Engineer: A tryptophan sits amid the largely helical, hydrophobic site on our target, a fungal Zn(2)-Cys(6) binuclear cluster domain protein from Rhizoctonia solani AG-3. The binder is a 63-residue minibinder.

Target sequence: MYFTFLTVDIVPGYVRLRKALPSFLHLVGADSTLYSEHPNGNLFVSLPRTLGVPRNELKRFLMYDTATALVLGIPPLVEYGYDGECHPASHGLEWIHGTPLTLVQAIAQVNSWRAGSRVPLNDWRVLEGRVLAWEPGPIVPDDENPGTGDVARLAVQESWRHAVLIYIYMGMWSFIS

Starting binder: MDEEERKLLRQALRRGPISKLKEYEDYIEEYIADYDEDDDDDDDYFIWALMLLSIIRKFIKAL

Analyst: That tryptophan is the target's W160, which the binder's second helix touches. All structures and binding changes here are computed predictions, not measurements.

Engineer: The first candidate has E30D in helix 1 and E37Q in the loop, where neither glutamate steadily touches the target. Does predicted binding go down?

Analyst: No, it stays about level. Neither replacement makes steady contact either, which probably explains it. The starting design remains the running best.

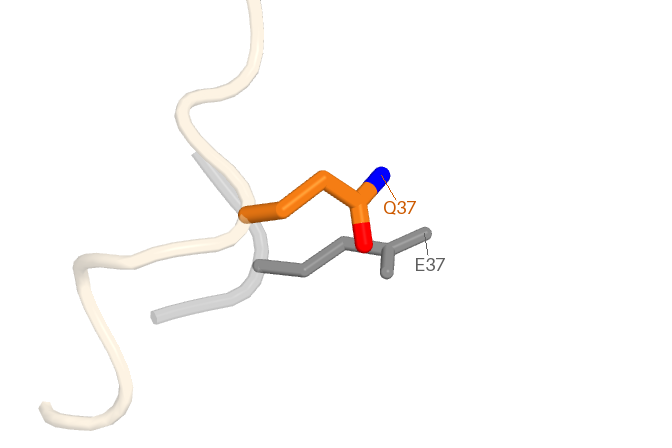
E37Q, with no target residue near enough to draw; close-ups show old side chains gray, new ones orange and target residues blue. The close-ups each come from a single predicted structure, whose polar contacts are dashed; the description keeps to bonds found in a majority of the models.

Engineer: The binder's Y27 rests on the target's V151 and A155, while its R57 has no steady contact. If Y27E and R57L were the only differences, would predicted binding remain the same?

Analyst: No, it would decrease. No reliable pose emerges, so neither substitution can be singled out.

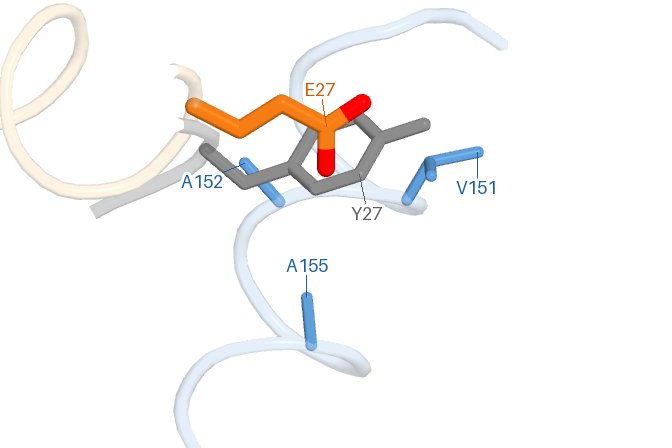
Y27E beside the target's V151, A152 and A155.

Engineer: Next are L21F and L52E. L21 in helix 1 meets the target's S159, H162 and I166; L52 in helix 2 meets V156, S159 and W160. Is this candidate predicted to bind more tightly?

Analyst: No, far more weakly, and its placement is uncertain. Burying a charge near W160 could be costly, but the bulkier phenylalanine may contribute too.

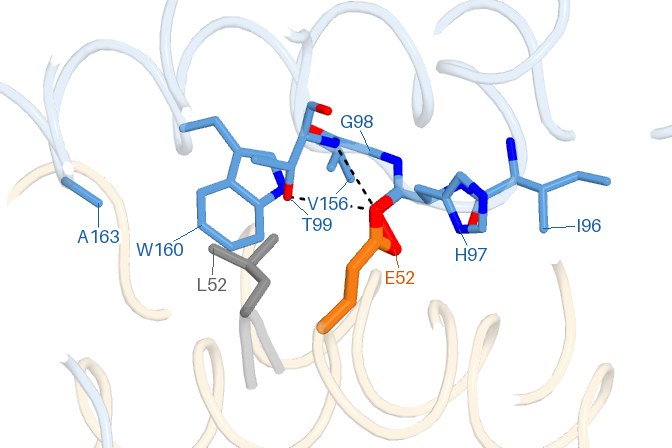
L52E near the target's V156, W160 and A163.

Engineer: Judge F59Q, in helix 2, where the phenylalanine contacts the target's L70, A163, I166 and Y167. Does predicted binding drop?

Analyst: No, it climbs sharply, making this the running best. Q59 still lies against A163 and I166, and hydrogen-bonds to the backbone of A163. Its amide probably satisfies a polar group that a phenyl ring cannot.

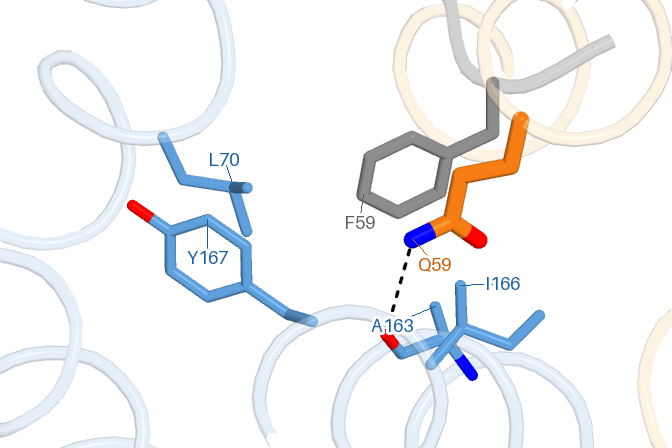
F59Q among the target's L70, A163, I166 and Y167.

Engineer: P17 in helix 1 now leans on the target's H162 and I166. In what direction, if any, would P17V move predicted binding?

Analyst: Steeply downward. Valine only grazes I166, the binder shifts, and its L13 and I18 lose their contacts. Proline's ring may help seat this helix.

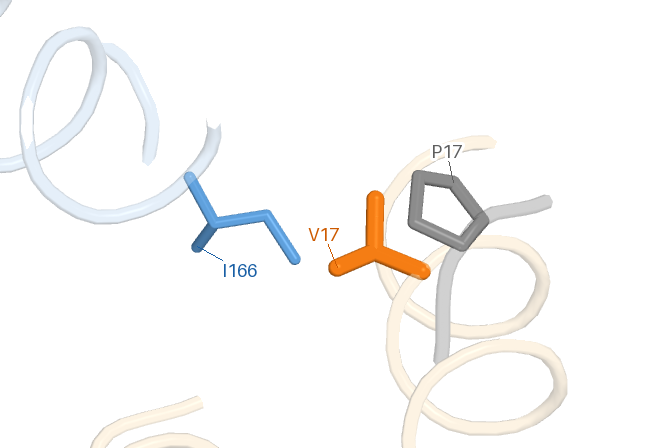
P17V beside the target's I166.

Engineer: L13, also in helix 1, touches the target's Y169 and M170. Predicted gain, loss or no change from L13P?

Analyst: Loss. P13 has no steady contact, and the pose moves. Proline removes leucine's hydrophobic reach and may distort the helix here.

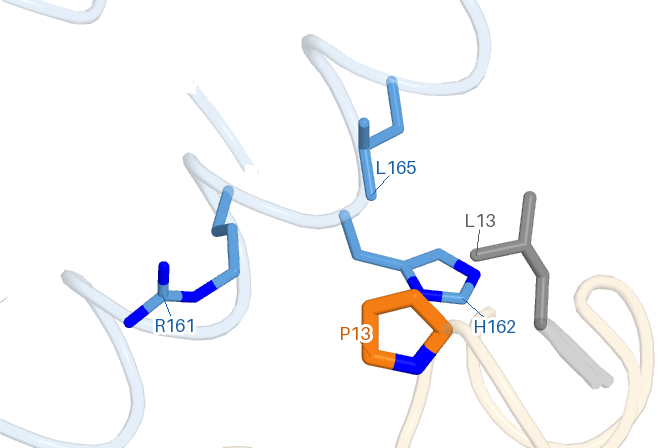
L13P with the target's R161, H162 and L165.

Engineer: Back to P17, against the target's H162 and I166. After P17G, does predicted binding go down?

Analyst: Yes, a long way. Glycine just brushes H162, the pose shifts, and I18 again leaves I166. Since both branched valine and flexible glycine lose, proline's particular shape seems to matter.

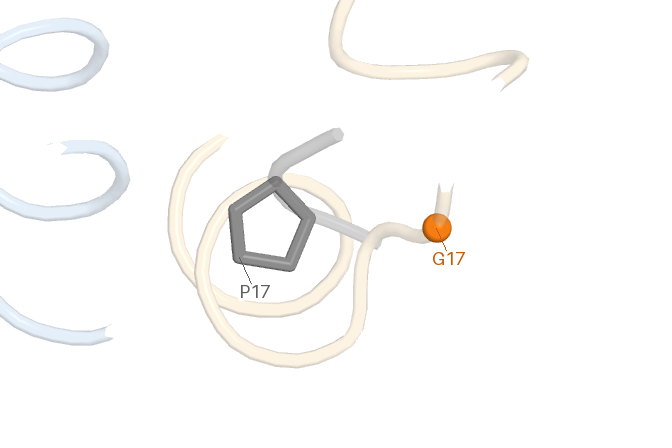
P17G, with no target residue near enough to draw.

Engineer: If L52H were the only difference, replacing the leucine against the target's V156, S159 and W160, would predicted binding remain the same?

Analyst: No, it would decrease greatly, with no trustworthy pose. This substitution stands alone, and like the earlier glutamate it suggests that polar groups suit this hydrophobic spot poorly.

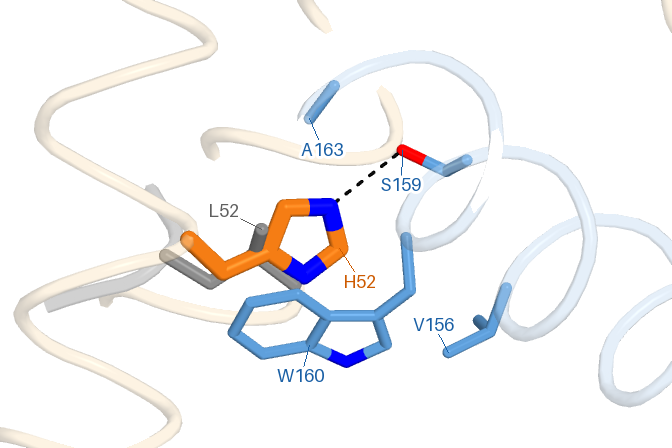
L52H among the target's V156, S159, W160 and A163.

Engineer: I28 in helix 1 sits on the target's V156. Is the I28V candidate expected to bind more tightly than the running best?

Analyst: No, more weakly. Valine only skims S159, and the binder's K20 loses H162. The shorter side chain probably cannot reach V156.

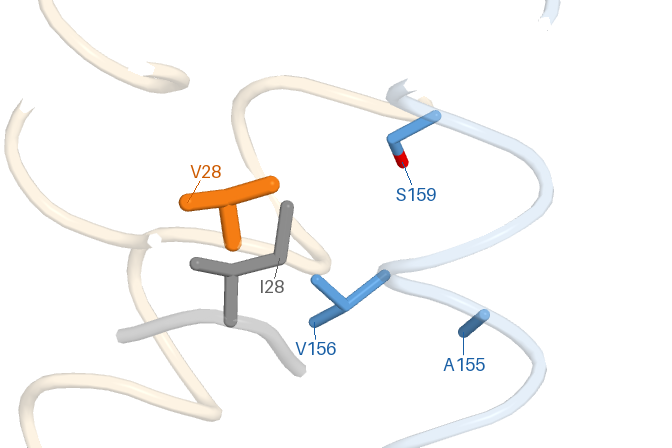
I28V near the target's A155, V156 and S159.

Engineer: Judge Y27K with W48L. Y27 touches the target's V151 and A155. W48 in helix 2 contacts M63, Y64, A67 and W160, and hydrogen-bonds to Y64. Does predicted binding drop?

Analyst: No, it climbs, and both substitutions enter the running best. K27 keeps the tyrosine's partners, plausibly through its hydrocarbon stem, while L48 lies against Y64 and T99. The contacts don't explain the gain, and neither substitution can take sole credit.

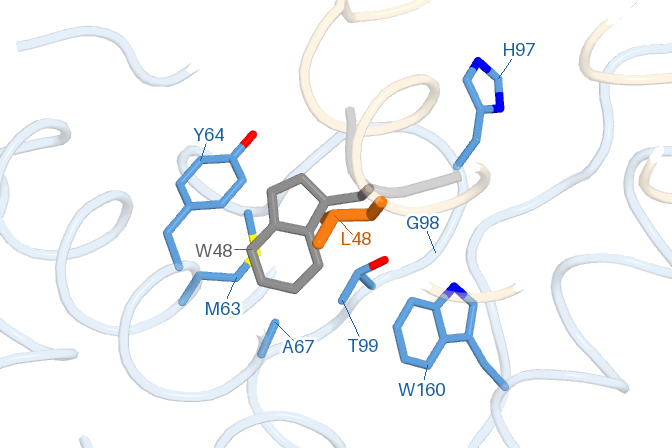
W48L near the target's M63, Y64, A67, T99 and W160.

Engineer: Y24 in helix 1 meets the target's A155 and E158, and L52 still meets V156, S159 and W160. Which way, if any, would Y24W with L52A move predicted binding?

Analyst: Far downward. W24 keeps the same partners, but A52 retains only W160. Lost hydrophobic packing would fit the other results at position 52, although W24 may share the blame.

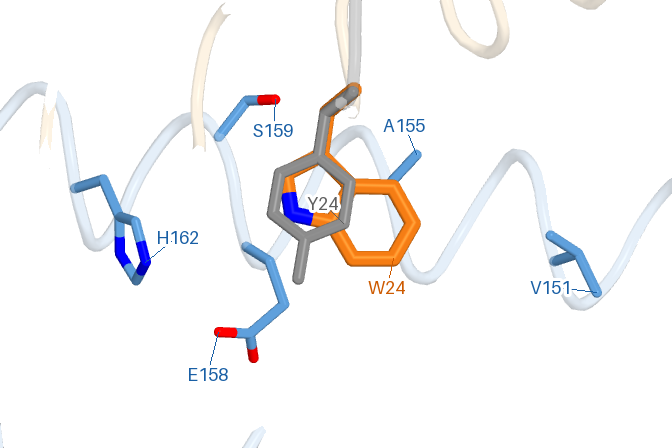
Y24W beside the target's A155, E158 and H162.

Engineer: R14 in helix 1 has no steady target contact. Predicted gain, loss or no change from R14I?

Analyst: Gain, and it joins the running best. I14 settles on the target's Y169 and M170, and the binder's R10 picks up M170 and W173. Covering this hydrophobic patch likely outweighs the contacts that the binder's M1 and L13 give up.

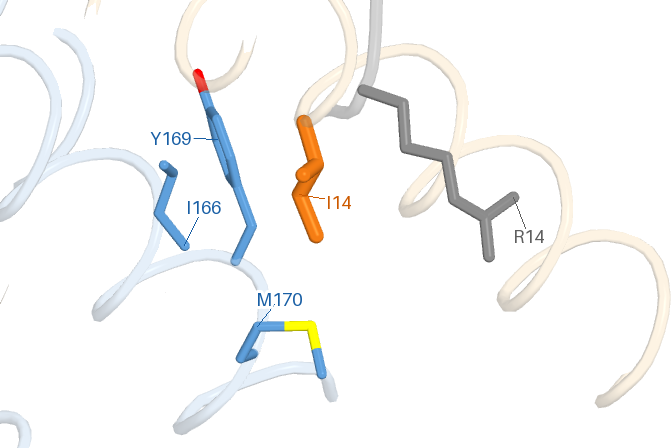
R14I beside the target's I166, Y169 and M170.

Engineer: K58 in helix 2 hydrogen-bonds to the backbone of the target's V71. After K58Q, does predicted binding go down?

Analyst: No, it stays about level, so we keep lysine. Glutamine makes the same bond, suggesting that the charge is dispensable.

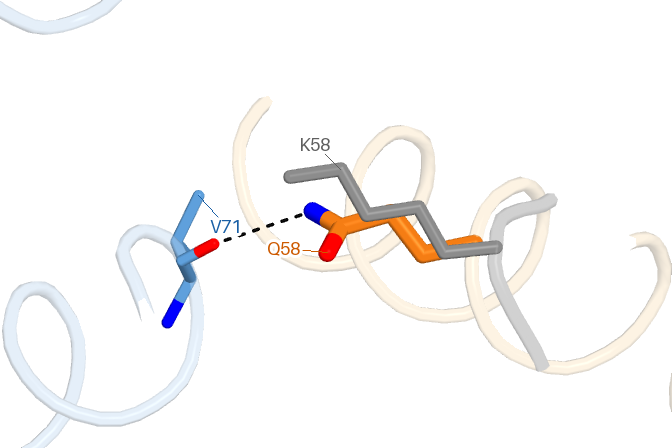
K58Q beside the target's V71.

Engineer: A49 in helix 2 hardly reaches the target's V156. With A49M as the only difference, would predicted binding remain the same?

Analyst: Yes, roughly, so alanine stays. Methionine reaches V156, but the binder's Y45 loses V156 and R153, and its Y31 loses R153. These changes may cancel.

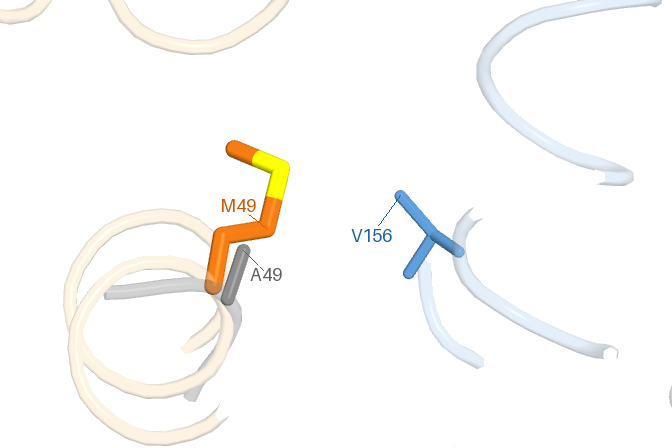
A49M beside the target's V156.

Engineer: I18 in helix 1 rests against the target's I166. Is the I18M candidate predicted to bind more tightly?

Analyst: No, binding is essentially unchanged, and isoleucine stays. Methionine also touches I166, so either hydrophobic side chain seems adequate.

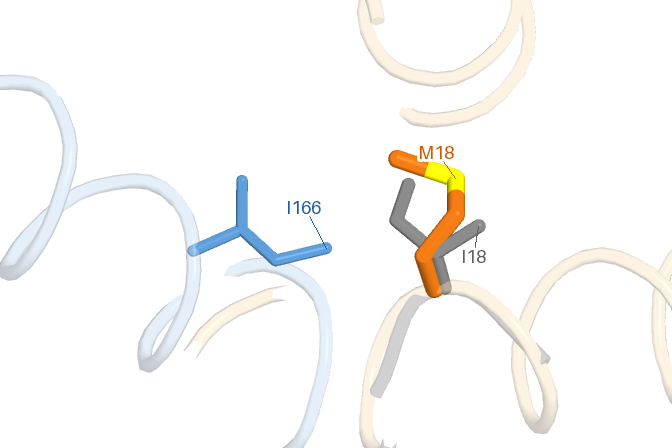
I18M beside the target's I166.

Engineer: Judge D41E, at a loop position with no steady target contact. Does predicted binding drop?

Analyst: No, it holds about steady, and the running best stands. Glutamate keeps the charge and finds no lasting partner either.

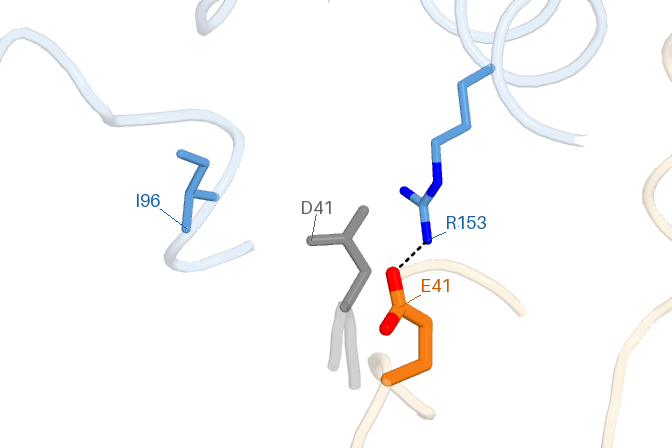
D41E near the target's I96 and R153.

Engineer: In helix 1, L21 contacts the target's S159, H162 and I166, and Y31 contacts A152, R153 and V156. Which way, if any, would L21V with Y31L move predicted binding?

Analyst: Sharply downward, with no dependable pose. Both side chains shrink and may leave gaps, but their effects cannot be separated.

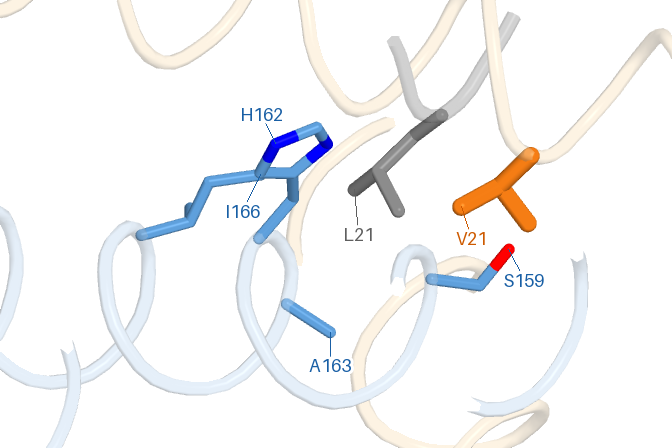
L21V among the target's S159, H162, A163 and I166.

Engineer: Which design is best overall?

Analyst: The one carrying R14I, Y27K, W48L and F59Q. Its predicted binding is far better than the starting design's, and its interface is modelled with confidence.

Final binder: MDEEERKLLRQALIRGPISKLKEYEDKIEEYIADYDEDDDDDDDYFILALMLLSIIRKQIKAL

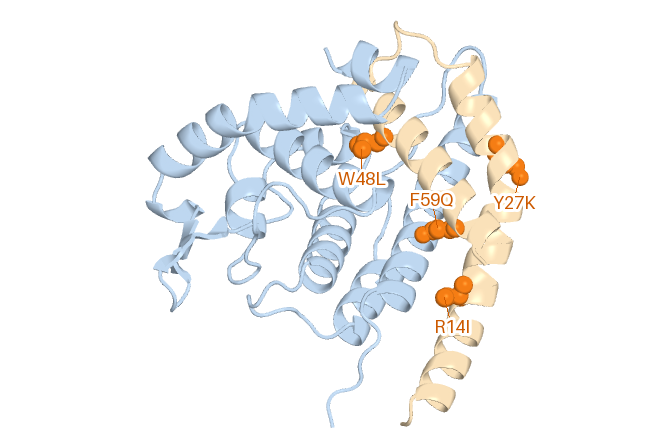
The final complex, with the target pale blue, the binder pale orange and side chains that differ from the start as orange spheres.

Engineer: So what does this target want from a binder?

Analyst: The predictions favor hydrophobic packing along the target helix that carries W160. That means leucine at binder position 52 against V156 and W160, isoleucine at 28 reaching V156, proline at 17 by H162 and I166, and L13 and I14 over the Y169 and M170 patch. L21 and Y31 are worth keeping, though they change only in paired substitutions, and K27 with L48 is favored as a pair.

They also favor hydrogen-bond donors facing the target's backbone: glutamine at 59 for A163, and lysine or glutamine at 58 for V71. The binder's D44 forms a salt bridge with the target's R60, though no candidate tests it.

They argue against polar or very small residues at 52, valine or glycine at 17, proline at 13 and shortening 28. Conservative substitutions at 30, 37 and 41, which lack steady target contact, make little predicted difference.